The starting design is a 118-residue nanobody for which modelling finds no reliable position on its target, a bacterial carboxymethylenebutenolidase. All structures and binding effects here come from computation, not experiment.

Target sequence: MVSFHGLLHSPENVSVVKPIRTKILALHGYEDPMVPVSQVTAFENEMTNAHADWQVHVYGNTKHAFTNPQANDPNLGTVYNNVADKRSWVTMKSFFEEIFKT

Starting nanobody: QVQLVESGGGLVQPGGSLRLSCAASGFTFSYYQMNWYRQVPGQGLEWVTSISPSGREAYADSVKGRFTVSRDNPKSTVSLQMNSLKPEDTGVYYCMAMGHDYPGYEHWGQGTQVTVSS

Numbering runs sequentially along each chain, without an antibody scheme. Each step alters the best nanobody so far, called the reference.

## Step 1: Ser30 and Ser50

What follows from changing serine 30 to asparagine and serine 50 to aspartate, in binding loops CDR1 and CDR2? Neither has defined contacts.

Result: The modelled interaction gets weaker. The nanobody remains unplaced, so contacts offer no explanation.

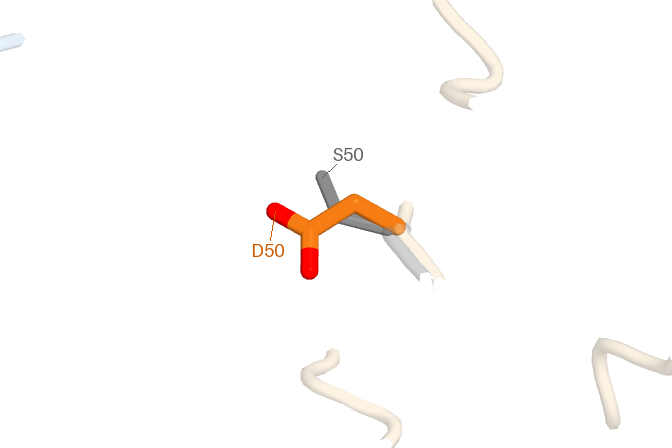
Serine 50 to aspartate, old binder overlaid on the new pose, with the old side chain gray, the new orange, and no target residue (otherwise blue) near enough to draw. These views use one predicted model apiece and draw its polar contacts as dashes; the text counts only contacts that most of the models share.

## Step 2: His100 and Pro103

In the CDR3 loop, also without defined contacts, what do histidine 100 to tyrosine and proline 103 to glutamine do?

Result: Predicted binding is essentially unchanged, and no clear pose emerges. The start remains the reference.

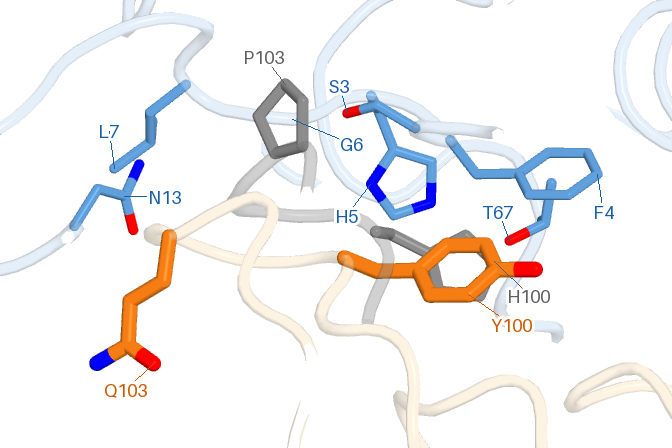
Histidine 100 to tyrosine and proline 103 to glutamine, near target Ser3 through Leu7.

## Step 3: Ser54 and Pro103

How does the unplaced nanobody respond to serine 54 to asparagine in CDR2, with proline 103 to alanine?

Result: The pair is computed to be unfavorable, with no dependable structure to show why.

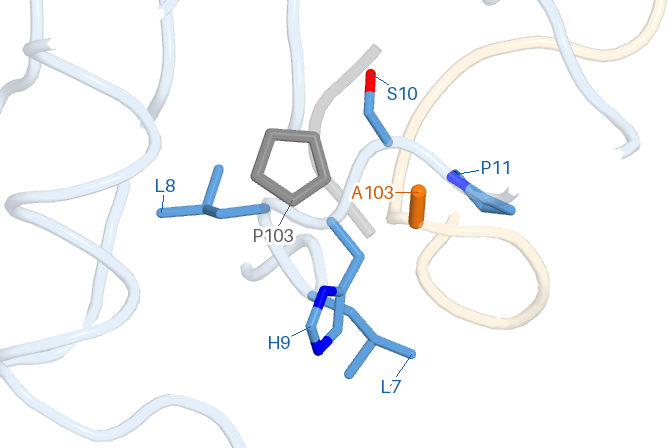
Proline 103 to alanine, old binder overlaid on the new pose, near target Leu7 through Pro11.

## Step 4: Arg56 and Glu106

What about arginine 56 to proline in CDR2 and glutamate 106 to aspartate in CDR3, both without established partners?

Result: Modelled binding weakens and the pose stays uncertain. Proline restricts a backbone, but either substitution could be responsible.

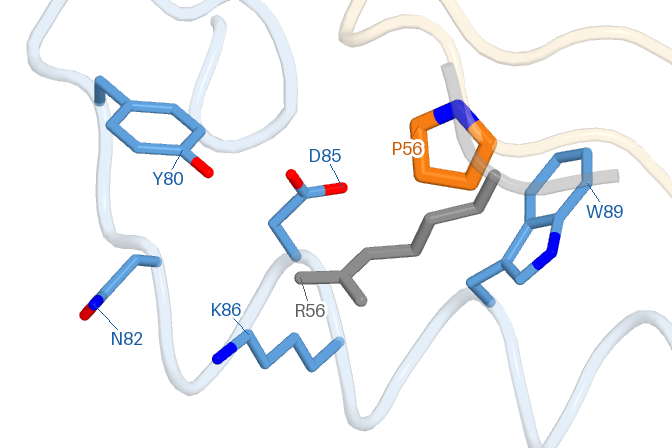
Arginine 56 to proline, near target Asp85, Lys86 and Trp89.

## Step 5: Met98 and Glu106

Methionine 98 to tyrosine and glutamate 106 to phenylalanine put rings at CDR3 positions with no assigned contacts. What happens?

Result: The computed interaction is weaker, again without an interpretable pose.

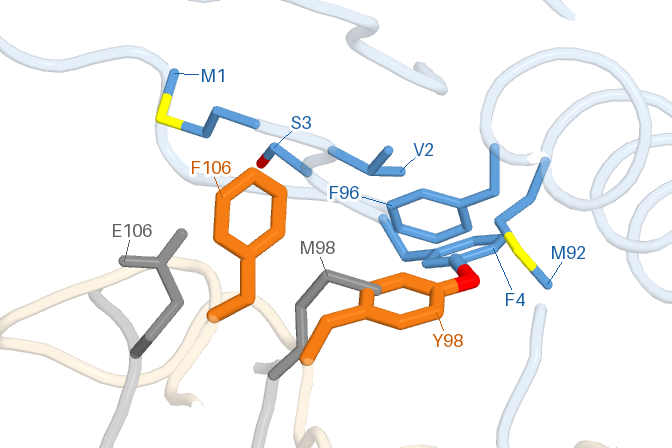
Methionine 98 to tyrosine and glutamate 106 to phenylalanine, near target Met1 through Phe4, Met92 and Phe96.

## Step 6: Ser54 and Tyr105

What comes of serine 54 to alanine with tyrosine 105 to aspartate in CDR3? Neither has a known partner.

Result: The modelled interaction gets stronger, and this becomes the reference. A defined pose appears, with Ala54 against target Pro69 and Asp105 making no lasting contact. A methyl group plausibly suits proline's nonpolar ring, though the two substitutions cannot be separated.

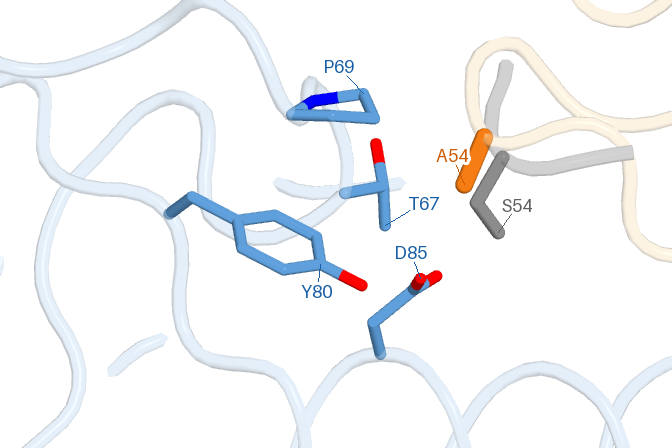
Serine 54 to alanine, near target Thr67, Pro69, Tyr80 and Asp85.

## Step 7: Glu106

Binder Glu106 rests against target Met1. How does glutamate 106 to methionine fare?

Result: It is computed to be strongly unfavorable, and the defined pose disappears. The charge may help support the loop's arrangement; the contact alone does not explain the loss.

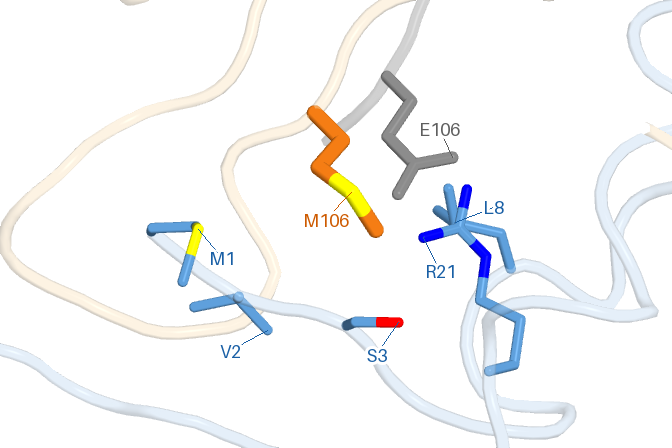
Glutamate 106 to methionine, near target Met1, Val2, Ser3, Leu8 and Arg21.

## Step 8: Glu57 and Gly104

The backbone of Glu57 in CDR2 hydrogen-bonds to target Trp89, while Gly104 in CDR3 grazes target Met1. What do glutamate 57 to glycine and glycine 104 to glutamate do?

Result: Predicted binding gets much weaker, leaving no reliable placement. Adding glycine may loosen one loop, while removing it may strain the other.

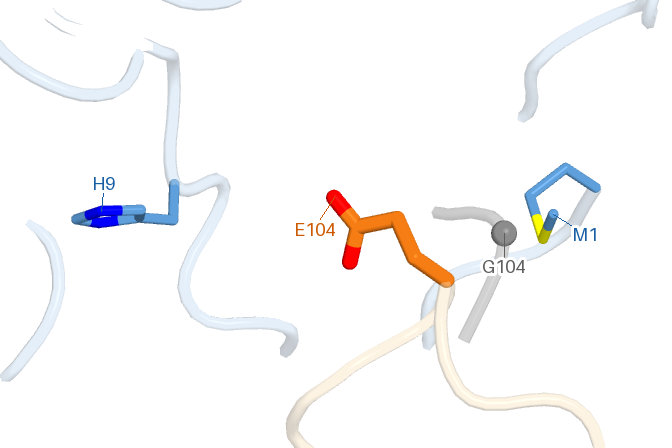
Glycine 104 to glutamate, near target Met1 and His9.

## Step 9: Arg56 and His100

Binder Arg56 lies against target Asp85, Lys86 and Trp89, forming a salt bridge with Asp85 and hydrogen bonds to Tyr80 and Asn82. Binder His100 touches target His5 and hydrogen-bonds with Ser3 and the Phe4 backbone. What follows from arginine 56 to tyrosine with histidine 100 to glutamine?

Result: The modelled interaction becomes much stronger, and both substitutions enter the reference. Tyr56 keeps the packing without the polar bonds. Gln100 retains the backbone bond to target Ser3, lies against Phe4 and His5, hydrogen-bonds to His5 and Thr67, and pairs backbones with Gly6.

Binder Tyr102 gains target Leu7 but loses its bond to Glu46, and binder Pro103 leaves target Ile24 and Phe43. Tyrosine's broad ring, glutamine's flexible hydrogen-bonding amide, or both may outweigh those losses.

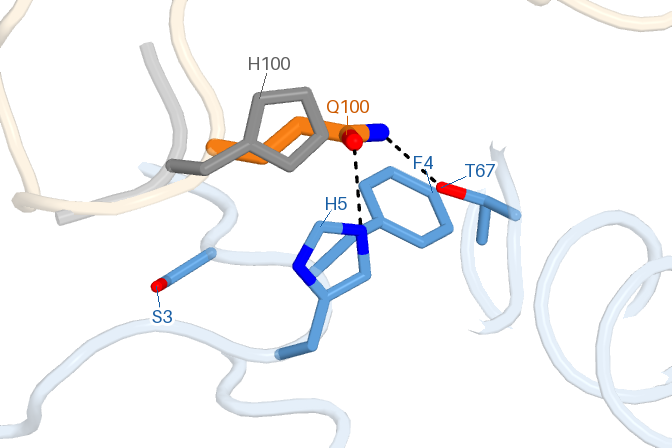
Histidine 100 to glutamine, near target Ser3, Phe4, His5 and Thr67.

## Step 10: Pro53

Pro53 in CDR2 only brushes target Thr67 and Pro69. What is the effect of proline 53 to asparagine?

Result: Computed binding weakens sharply, and the pose becomes uncertain. Proline's rigidity may hold the loop in shape, a role that light contact would conceal.

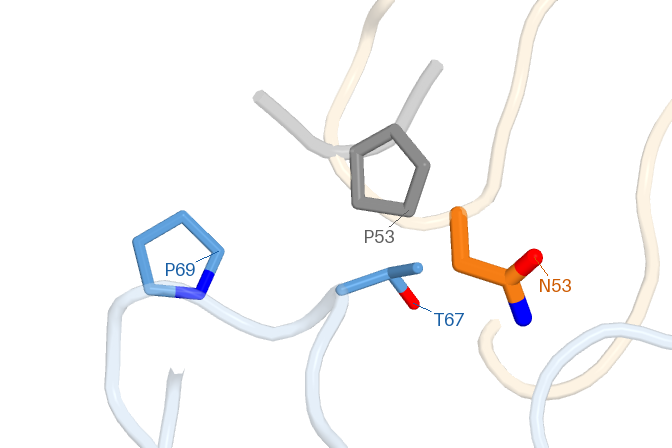
Proline 53 to asparagine, near target Thr67 and Pro69.

## Step 11: Tyr56 and Gln100

Binder Tyr56 covers target Asp85, Lys86 and Trp89; binder Gln100 engages target Ser3 through Gly6 and Thr67. How do tyrosine 56 to arginine and glutamine 100 to glutamate fare?

Result: Together they are computed to be very unfavorable. Arg56 recovers its salt bridge, but Glu100 lacks the hydrogen bonds to target His5 and Thr67. Binder Tyr102 shifts from target Leu7 to Leu8, Ser10 and Phe43. Glutamate's side chain cannot donate hydrogen bonds and is costly to bury, which may contribute.

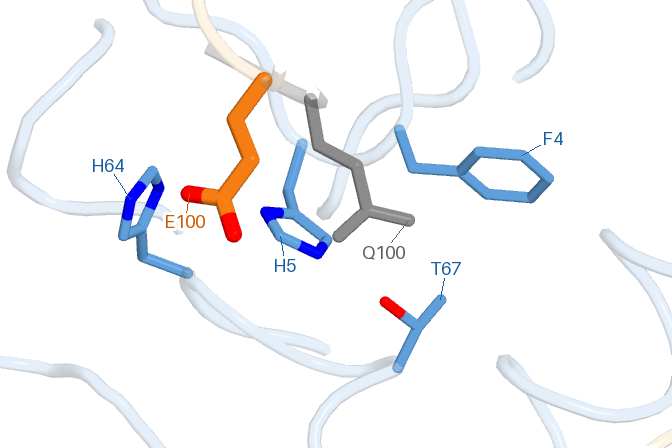
Glutamine 100 to glutamate, near target Phe4, His5, His64 and Thr67.

## Step 12: Ser52

Ser52 in CDR2 sits against target Trp89. What does serine 52 to glutamate do?

Result: The modelled interaction gets far weaker, with no settled pose. A longer, charged side chain probably fits poorly beside the tryptophan ring.

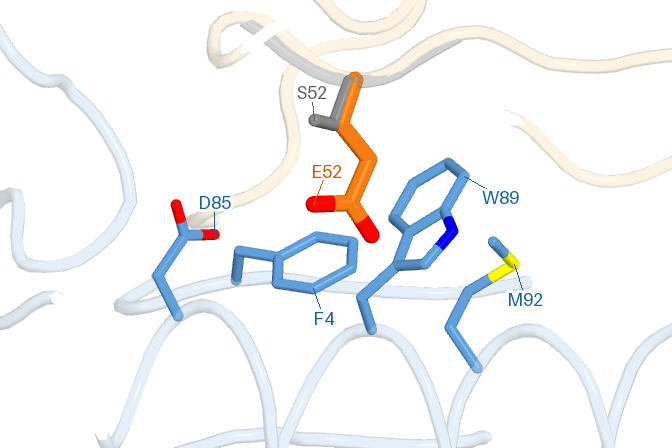
Serine 52 to glutamate, overlaid on the earlier pose, near target Phe4, Asp85, Trp89 and Met92.

## Step 13: Tyr56 and Gln100

With Tyr56 on the target's Trp89 helix and Gln100 bonded to target His5 and Thr67, what about tyrosine 56 to arginine plus glutamine 100 to leucine?

Result: Predicted binding weakens. Arg56 forms the salt bridge to target Asp85, while Leu100 meets target Phe4 and hydrogen-bonds only through its backbone. Binder Trp47 gains target Lys93 and Glu97, and binder Tyr31 loses target Asn68. Only position 100 differs from step 11, so the smaller loss suggests leucine is better tolerated there than glutamate.

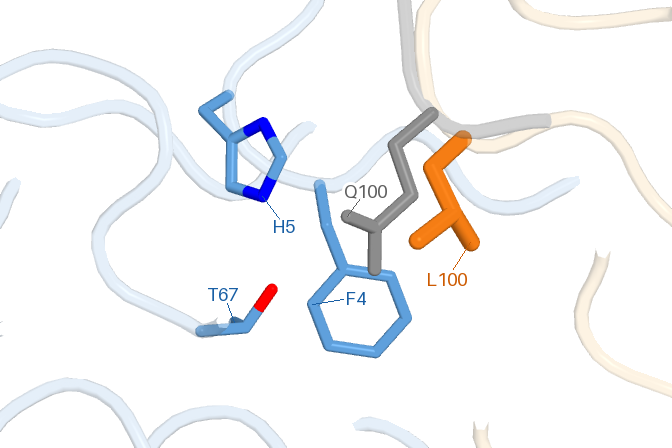
Glutamine 100 to leucine, near target Phe4, His5 and Thr67.

## Step 14: Pro103

Binder Pro103 contacts target Met1 and Ser3. What follows from proline 103 to threonine?

Result: The substitution is computed to be unfavorable. Thr103 finds no steady partner, and backbone bonds vanish from binder Gln100 to target Ser3 and Gly6, and from binder Asp101 to target Leu7. Proline likely braces CDR3 so that its neighbors align.

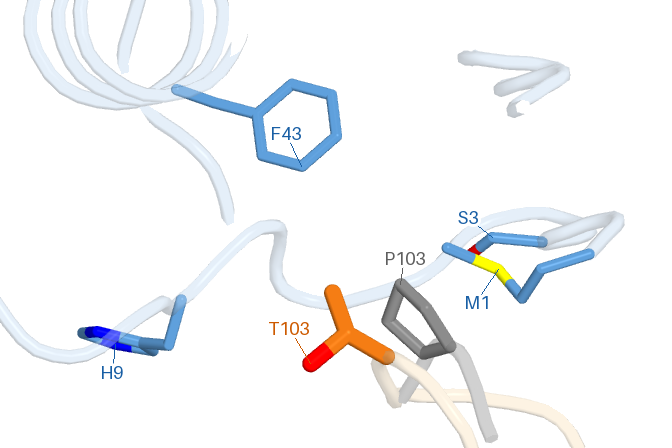
Proline 103 to threonine, near target Met1, Ser3, His9 and Phe43.

## Step 15: Ser52 and Gln100

Binder Ser52 touches target Trp89, and Gln100 bonds to the target through both backbone and side chain. What do serine 52 to tyrosine and glutamine 100 to proline do?

Result: A much weaker modelled interaction follows, without a trustworthy pose. Tyrosine may crowd Trp89, and proline lacks a backbone hydrogen to donate; either could be responsible.

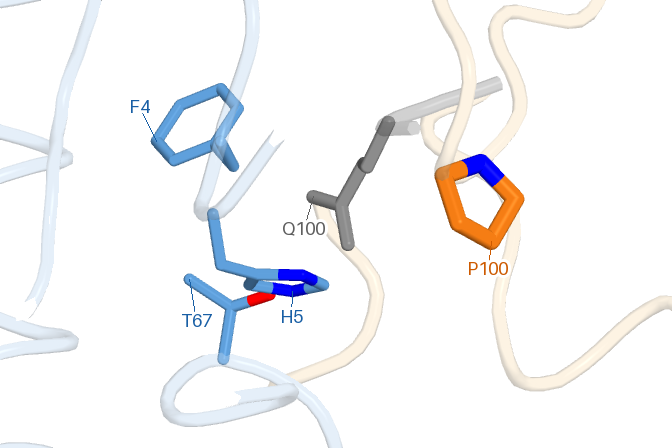
Glutamine 100 to proline, overlaid on the earlier pose, near target Phe4, His5 and Thr67.

## Step 16: Ser50

Binder Ser50 also touches target Trp89. How does serine 50 to valine fare?

Result: The modelled interaction strengthens, making this the reference. Val50 reaches target Trp89, Met92 and Phe96, a nonpolar patch that probably prefers methyl groups to a hydroxyl.

Binder Ser30 gains a hydrogen bond to target Asn68, binder Tyr31 meets target Ala65, and binder Gln33 moves from target Trp89 to Phe4. The binder loses Ala54's contact with Pro69 and Glu57's backbone bond to Trp89.

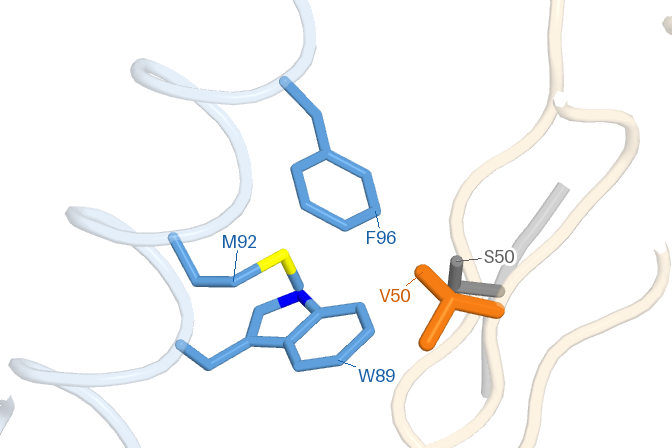
Serine 50 to valine, near target Trp89, Met92 and Phe96.

## The design and its target

The best design carries serine 50 to valine, serine 54 to alanine, arginine 56 to tyrosine, histidine 100 to glutamine and tyrosine 105 to aspartate. Its predicted interaction is far stronger than the start's, with moderate confidence in the interface.

Final nanobody: QVQLVESGGGLVQPGGSLRLSCAASGFTFSYYQMNWYRQVPGQGLEWVTVISPAGYEAYADSVKGRFTVSRDNPKSTVSLQMNSLKPEDTGVYYCMAMGQDYPGDEHWGQGTQVTVSS

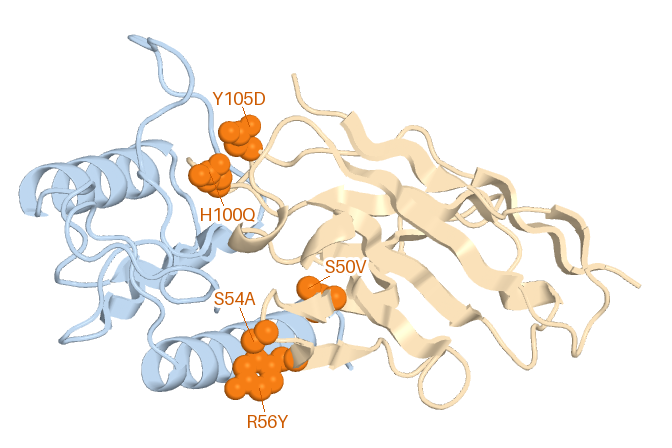
The final complex, with the target pale blue, the binder pale orange and side chains that differ from the start as orange spheres.

The predictions favor mostly nonpolar coverage of the target's helical surface from Asp85 to Phe100. That means a compact hydrophobic residue at binder position 50, a small one at 52 and, tested only alongside Gln100, tyrosine at 56. Binder Met98 and framework Tyr37 and Trp47 extend the coverage over target Phe96 and Phe100.

They also favor a CDR3 fitted along the target's N-terminal stretch. In the final model, binder Asp101 pairs backbones with target Leu8, while binder Tyr102 lies against target Leu8 through Ser10, Phe43 and Met47 and hydrogen-bonds to Glu46. Neutral, polar glutamine appears suitable at 100, although its earlier contacts are not among those of the final interface.

The predictions argue against replacing binder Pro53 or Pro103, putting bulk or charge at 52, or exchanging Glu106 for methionine. Glutamate and proline at 100 also look best avoided, though that evidence comes from paired substitutions.